User: The target is a VRR-NUC domain-containing protein.

Target sequence: MRESDIQKKAMVALTKAGCKVFRANAGKFLSLDGQHVIQGLPNGFFDLFGFRVSDHQMFFIEMKTKKGRPRESQKRFHEMLTSCGVIHGIARSPEDAVKIVREELIGYGF

Starting nanobody, numbered sequentially: QVQLVESGGGLVQVGGSLRLSCVVSGSIKDLPKVGWYRQAPGKRREMVADINGFDVTNYAGSVKGRFTISRDNAKKTSYLQMNNVKPEDTGVYYCRLRGTASYWGQGTQVTVSS

Structure prediction before any mutation:
């Protein structure tokens, strides 16, 4: 199963679990007229972020295939989130994504 | 192989004070978020206080101003100072570590006598 398929299913599962979840766009982009470089979210930002509706706790989830490893910039993002006590982790399945949020895990999969 | 052991529970008179300790042992680098929860007889377990790696604290409204959570990262220990205790503070107090997994201690009984 491709990472994008797992990500789509994870977003559905998180929504069903009572979350609002969004895909993050990191890196640099060109404006529509091609004249400007637009800086998006910083490199290392995780694929998915959102909050639980019941208590507004934020979460950040990096999607990976079974073989995928976090990049160095993602490890730095994880370290920052850990020091701040923010729910986050690597999900390799929709079930992982829901587990990270429900168990309020900090650094799952790192 | 992470273990949490609570201590310091017991009998305390209304208006008194008690200090709980939670020692974390095993293969763990950091204490990303340590919390104290309690469960009174016939009630659900509820959050009492937690503290993160920047010493930012949160308290349940029912204990705010009376309880203080702290930690000693070198000793891998969290403390819950309970002041001006009330009968409703009676229950089993559990330490929780939120990290790559969620870990719980076995609990320590606090009984507030009138």
């Amino acid at each position: 199963m491709r990472e994008s398929d797992i990500q789509k299913k994870a977003m559905v599962a998180l929504t069903k679990a009572g979350c609002k979840v969004f895909r993050a766009n990191a890196g640099k982009f060109l404006s529509l007229d091609g004249q400007h470089v637009i800086q998006g979210l910083p490199n290392g930002f995780f694929d998915l972020f959102g909050f639980r509706v019941s208590d507004h706790q934020m979460f950040f989830i990096e999607m990976k295939t079974k073989k995928g490893r976090p990049r160095e910039s993602q490890k730095r993002f994880h370290e920052m989130l850990t020091s701040c006590g923010v729910i986050h982790g690597i999900a390799r399945s929709p079930e992982d994504a829901v587990k990270i949020v429900r168990e309020e895990l900090i650094g799952y999969g790192f | 192989q992470v273990q949490l052991v609570e201590s310091g529970g017991g009998l305390v008179q209304v208006g008194g004070s008690l200090r709980l300790s939670c020692v974390v042992s095993g293969s763990i680098k950091d204490l990303p978020k340590v919390g104290w929860y309690r469960q009174a007889p016939g009630k659900r377990r509820e959050m009492v206080a937690d503290i993160n790696g920047f010493d930012v604290t949160n308290y349940a409204g029912s204990v705010k101003g009376r309880f203080t959570i702290s930690r000693d990262n070198a000793k891998k220990t969290s403390y819950l100072q309970m002041n001006n205790v009330k009968p409703e503070d009676t229950g089993v107090y559990y330490c929780r570590l939120r990290g790559t997994a969620s870990y719980w201690g076995q609990g320590t009984q606090v009984t507030v006598s009138s």

Advisor: Every structure and every change in binding described here is computed, not measured.

User: What happens with leucine in place of the binder's Phe54?

Advisor: The mutation is predicted to be very helpful, and this design becomes the incumbent. In CDR2, Phe54 rests against the target's Ser83 and Cys84 at the end of a helix, and leucine keeps both partners. The contacts don't explain the gain, though a smaller hydrophobic side chain may fit there more easily than a ring.

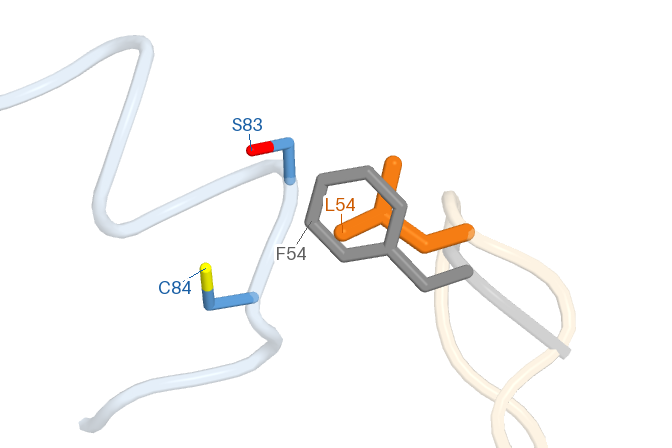
Leucine in place of Phe54 beside Ser83 and Cys84, with the old side chain gray, the new one orange and target residues blue. Dashes in these pictures mark polar contacts in a single prediction; only those that persist from model to model count as bonds in the text.

User: How about alanine in place of Pro32, glutamate in place of Thr100 and serine in place of Ala101?

Advisor: Together they are predicted to be harmful. In CDR1, Ala32 keeps proline's contact with the target's Ile106 but loses Thr82. In CDR3, Glu100 retains a backbone hydrogen bond to Ile106 but leaves Gly107, while position 101 still only grazes Leu105. New backbone bonds from the binder's Gly53 and Leu54 to Ser83 evidently don't compensate, and no single mutation can be blamed.

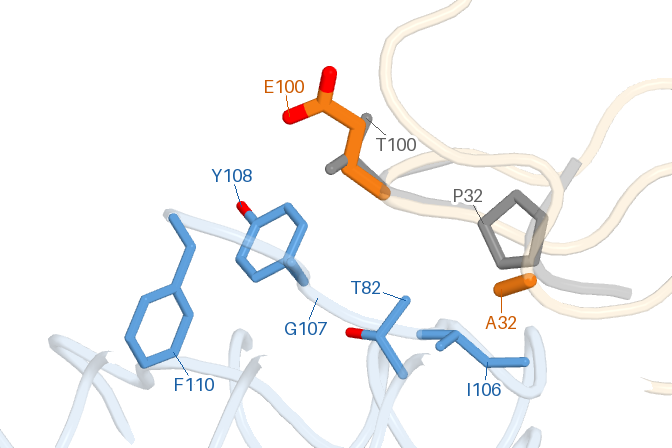
Glutamate in place of Thr100 and alanine in place of Pro32, with the target's Thr82, Ile106 and Gly107.

User: And tyrosine in place of Ser102?

Advisor: That is predicted to be very harmful. This CDR3 serine only brushes the target's Glu103 and Leu105, yet with tyrosine the binder has no reliable placement. A large ring may not fit, but that remains a guess.

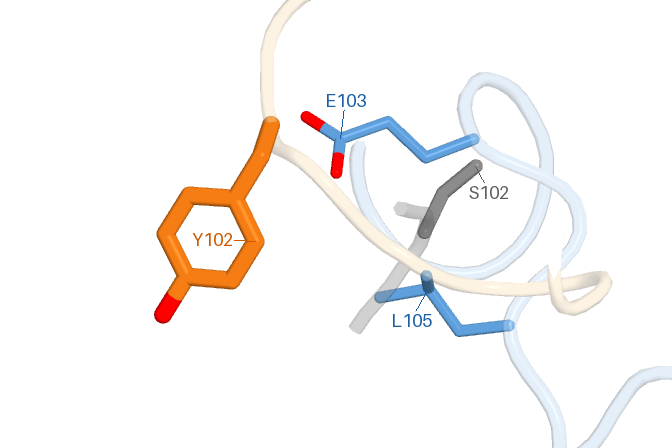
Tyrosine in place of Ser102, laid onto the incumbent's pose beside the target's Glu103 and Leu105.

User: What does glutamine in place of Gly99 do?

Advisor: It is predicted to be harmless, with no real gain, so Gly99 stays. Either residue makes a backbone hydrogen bond from CDR3 to Ile106 in a target loop, which needs no particular side chain. The binder's Thr100 also picks up contact with Tyr108, without evident benefit.

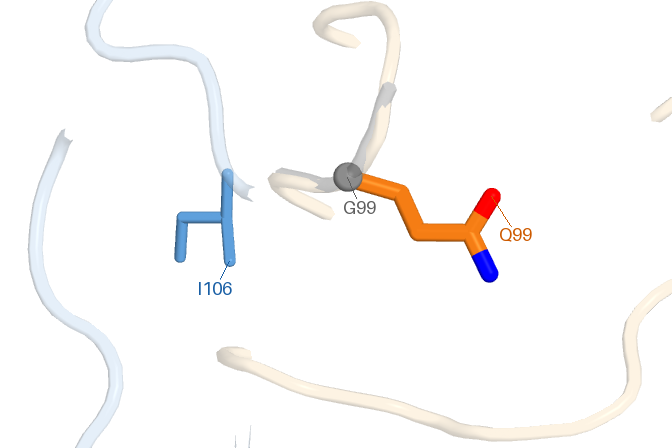
Glutamine in place of Gly99, beside the target's Ile106.

User: Suppose we put isoleucine in place of Pro32, isoleucine in place of Arg98 and aspartate in place of Ser102.

Advisor: The combination is predicted to be very harmful. In the incumbent, Pro32 lies against the target's Thr82 and Ile106, while Arg98 in CDR3 hydrogen-bonds to the Glu104 backbone and packs against Glu104 and Ile106. Ser102 makes only glancing contact. The new design has no trustworthy pose, so the damage can't be traced to any one mutation.

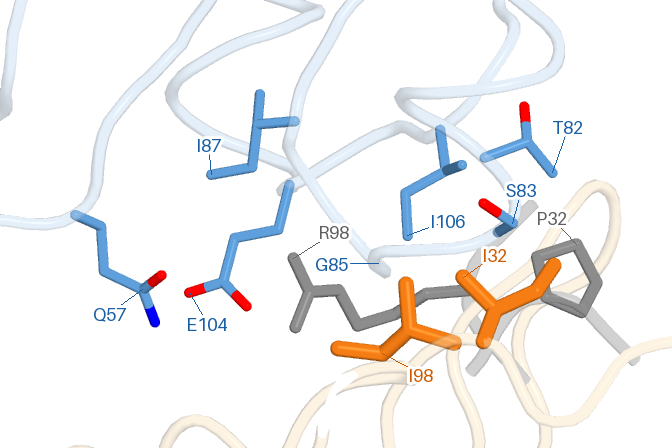
Isoleucine in place of both Arg98 and Pro32, with the target's Thr82, Glu104 and Ile106.

User: What about threonine in place of Gly99?

Advisor: Threonine is predicted to be helpful and joins the incumbent. The backbone bond to the target's Ile106 persists, and the binder's Thr100 gains contact with Tyr108. Glutamine brought that contact too, so it hardly explains the improvement. Perhaps a short, branched side chain steadies the backbone for this pairing.

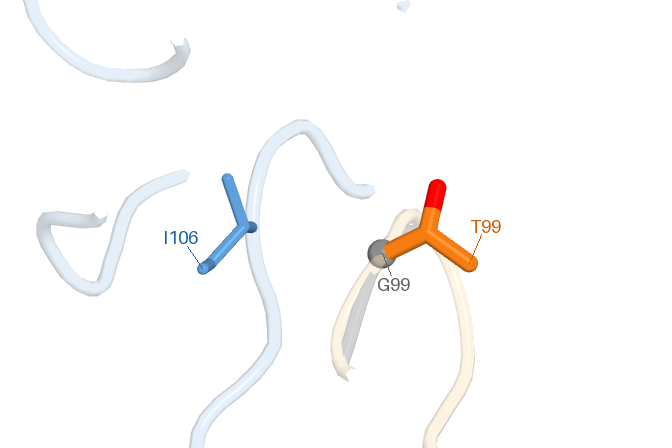
Threonine in place of Gly99, beside the target's Ile106.

User: How does tyrosine in place of Leu54 fare?

Advisor: It is predicted to be harmful. Tyrosine sits against the target's Ser83 and Cys84 just as leucine does, but the binder's Lys33 loses its contact with Gly85. Both aromatic residues trail leucine, suggesting that a ring suits this helix end less well.

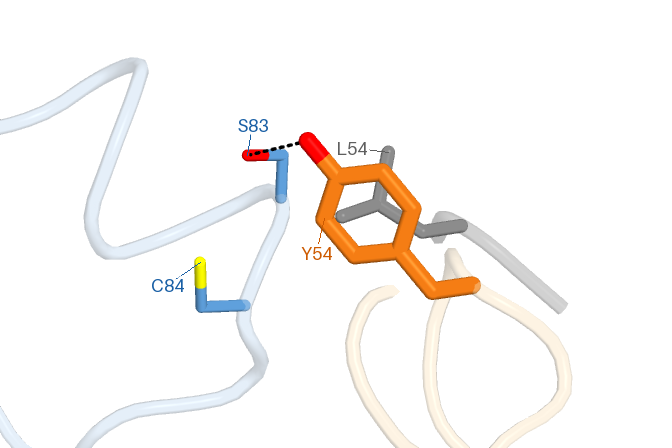
Tyrosine in place of Leu54, with the target's Ser83 and Cys84.

User: And isoleucine in place of Thr99?

Advisor: This mutation is predicted to be harmful, for reasons the contacts don't show: the backbone bond to the target's Ile106 survives. Both residues branch next to the backbone, so threonine's advantage may lie in its smaller size or its hydroxyl.

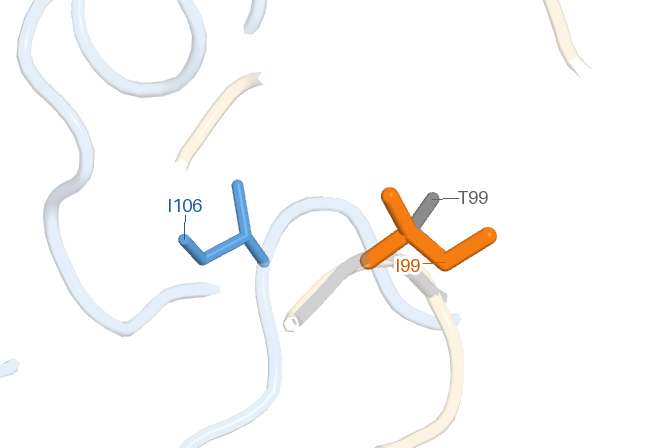
Isoleucine in place of Thr99, beside the target's Ile106.

User: What comes of glutamine in place of Lys33?

Advisor: Glutamine there is predicted to be harmful. From CDR1, lysine lies against the target's Gly85, just past the helix, whereas glutamine leaves Gly85 and only skims Ile106. Lysine's reach, or possibly its charge, seems to matter.

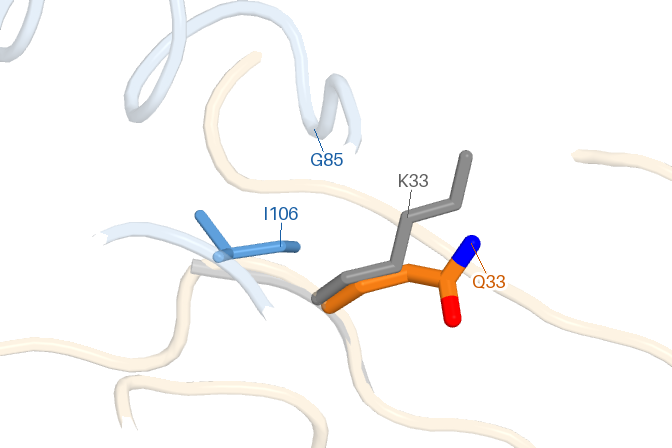
Glutamine in place of Lys33, with the target's Gly85 and Ile106.

User: What if we have serine in place of Arg98?

Advisor: The swap is predicted to be harmful. Serine still touches the target's Ile106, as the binder's Lys33 now does, but arginine's packing against Glu104 and its hydrogen bond to that residue's backbone are gone. Serine is probably too short to span the gap.

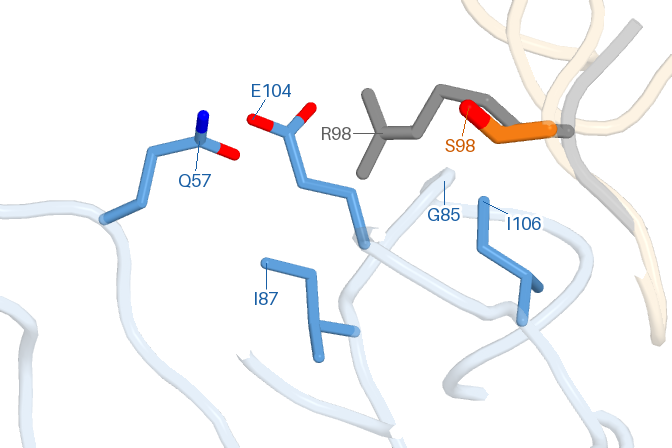
Serine in place of Arg98, with nearby target residues including Glu104 and Ile106.

User: And lysine in place of Arg96?

Advisor: Although it keeps the charge, it is predicted to be harmful. Lysine preserves this CDR3 position's salt bridge with the target's Glu104 but drops the hydrogen bond to the Glu103 backbone. Arginine's broad guanidinium group can apparently serve both partners at once.

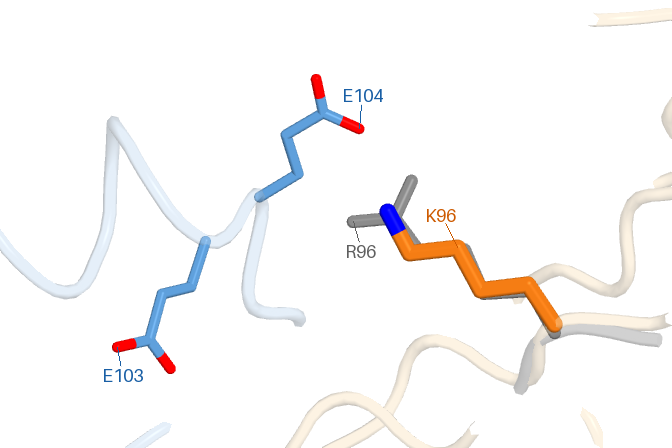
Lysine in place of Arg96, with the target's Glu103 and Glu104.

User: How about alanine in place of Pro32, leucine in place of Gly53 and alanine in place of Thr57?

Advisor: This set is predicted to be helpful, and all three mutations enter the incumbent. In CDR2, Gly53 hardly reaches the target's Ser83, whereas leucine packs against Thr82 and Ser83. Ala32 gives up Thr82 but keeps Ile106, and position 57 has no lasting contact either way.

Elsewhere, the binder's Lys29 and Lys33 gain hydrogen bonds to the backbones of Phe110 and Gly85, respectively, while its Thr100 loses Tyr108. Leucine may cover helix surface that alanine vacates, but the credit belongs to the group.

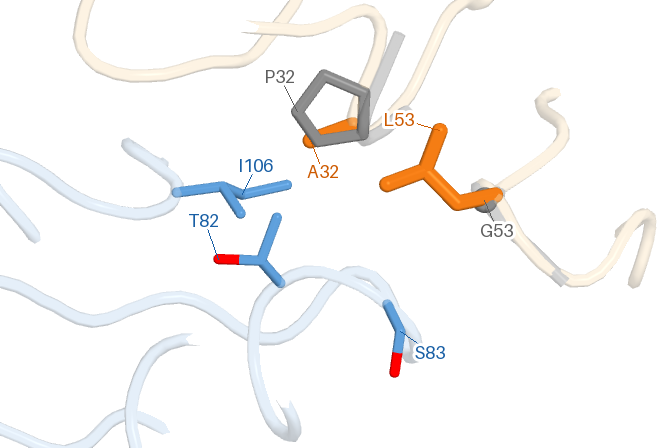
Alanine in place of Pro32 and leucine in place of Gly53, with the target's Thr82, Ser83 and Ile106.

User: What does aspartate in place of Thr100 do?

Advisor: The change is predicted to be harmless but no improvement, so Thr100 remains. Aspartate holds the backbone bond to the target's Ile106 and loses the packing on Gly107, while the binder's Lys29 settles against Phe110. The backbone may matter more here than the side chain.

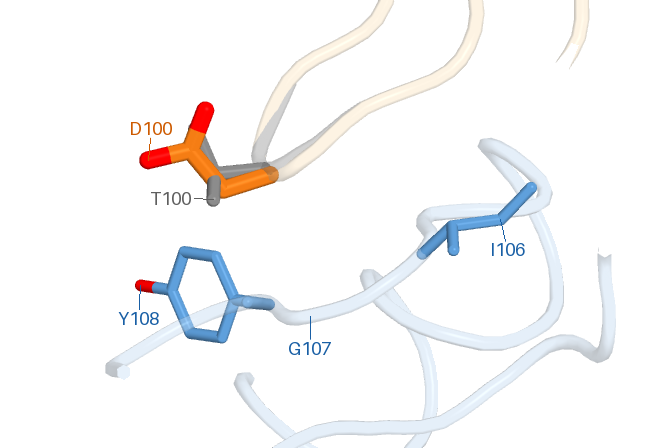
Aspartate in place of Thr100, with the target's Ile106, Gly107 and Tyr108.

User: And tyrosine in place of Asn52?

Advisor: That design is predicted to bind less well, making the mutation harmful. This CDR2 asparagine packs against the target's Cys84 and hydrogen-bonds to its backbone. Tyrosine touches Cys84 and Gly85 but lacks the bond, and the binder's Lys33 loses its hold on Gly85, shifting to Ile106. The ring probably crowds it out, and a new backbone bond from the binder's Leu54 to Ser83 doesn't make up the loss.

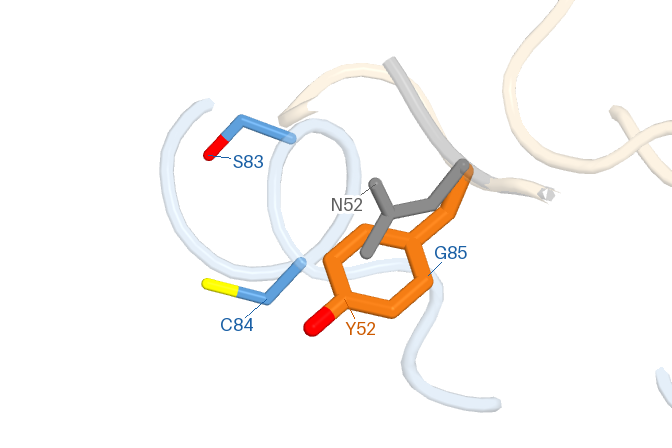
Tyrosine in place of Asn52, with the target's Ser83, Cys84 and Gly85.

User: What about proline in place of Leu54?

Advisor: Proline is predicted to be very harmful. The incumbent's leucine packs against the target's Ser83, which proline scarcely reaches. Its rigid ring may also distort CDR2.

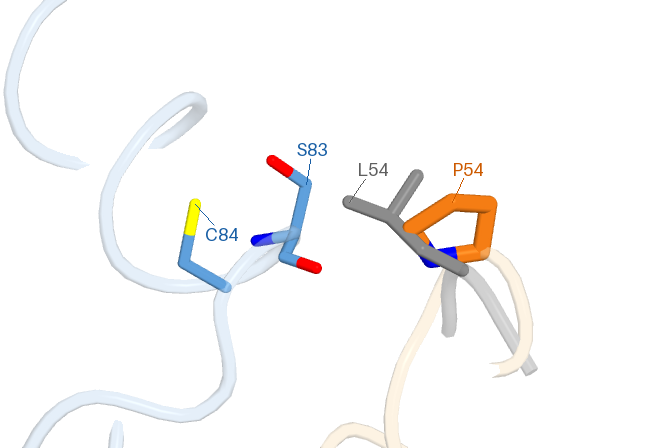
Proline in place of Leu54, with the target's Ser83 and Cys84.

User: And proline in place of Ser102?

Advisor: It too is predicted to be very harmful, leaving no dependable pose. Serine's faint contacts with the target's Glu103 and Leu105 don't account for that. Since tyrosine also fares badly, serine may be supporting the shape of CDR3.

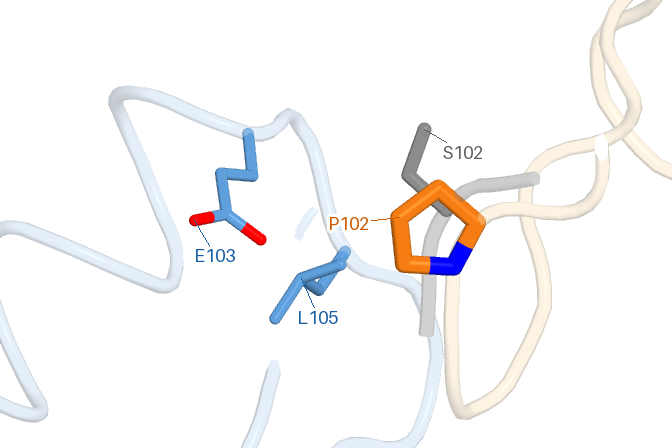
Proline in place of Ser102, with the target's Glu103 and Leu105.

User: What happens with threonine in place of Asp30, phenylalanine in place of Leu53 and glutamate in place of Thr100?

Advisor: Jointly they are predicted to be very harmful. Position 30 in CDR1 just grazes the target's Thr82 either way. Phe53 keeps Ser83 but loses Thr82, and Glu100 keeps the Ile106 backbone bond but loses Gly107. Aspartate at 100 sheds that contact harmlessly, which casts some suspicion on phenylalanine, but no mutation is isolated.

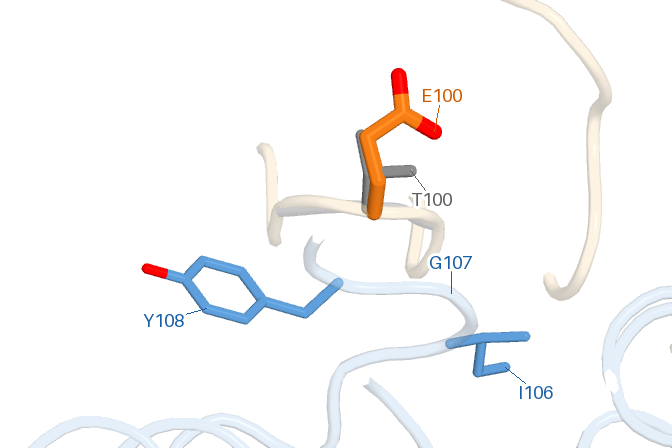
Glutamate in place of Thr100, with the target's Ile106, Gly107 and Tyr108.

User: Which design comes out best overall?

Advisor: The incumbent carrying Ala32, Leu53, Leu54, Ala57 and Thr99, which has a confidently modelled interface and is predicted to bind far better than the starting nanobody.

Its sequence: QVQLVESGGGLVQVGGSLRLSCVVSGSIKDLAKVGWYRQAPGKRREMVADINLLDVANYAGSVKGRFTISRDNAKKTSYLQMNNVKPEDTGVYYCRLRTTASYWGQGTQVTVSS

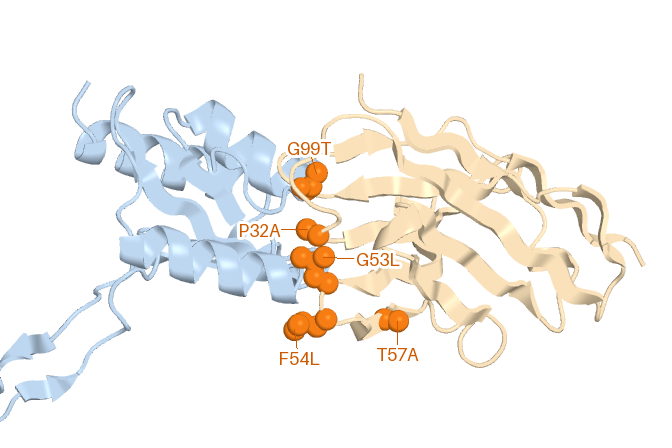
The final complex, with the target pale blue, the binder pale orange and side chains that differ from the start as orange spheres.

User: So what does this target want from a binder?

Advisor: The predictions favor gripping two patches, largely through the target's backbone. At the helix end, from the target's Thr82 to Gly85, they favor leucine at binder position 54, a compact hydrogen-bonding Asn52 and a long Lys33. Leu53 and Ala32 are supported only as part of a group.

Along the target's Glu103 to Gly107, they favor arginines at binder positions 96 and 98, which pair with Glu104's charge and bond to the backbone. The binder's 99 and 100 bond to Ile106 through their own backbones, with small, polar threonine preferred at 99 and either threonine or aspartate acceptable at 100.

They disfavor aromatic rings at 52 and 54, proline at 54, isoleucine at 99, and shorter side chains at 33, 96 and 98. The binder's Ser102 is best kept, since every design that replaces it loses a reliable predicted pose.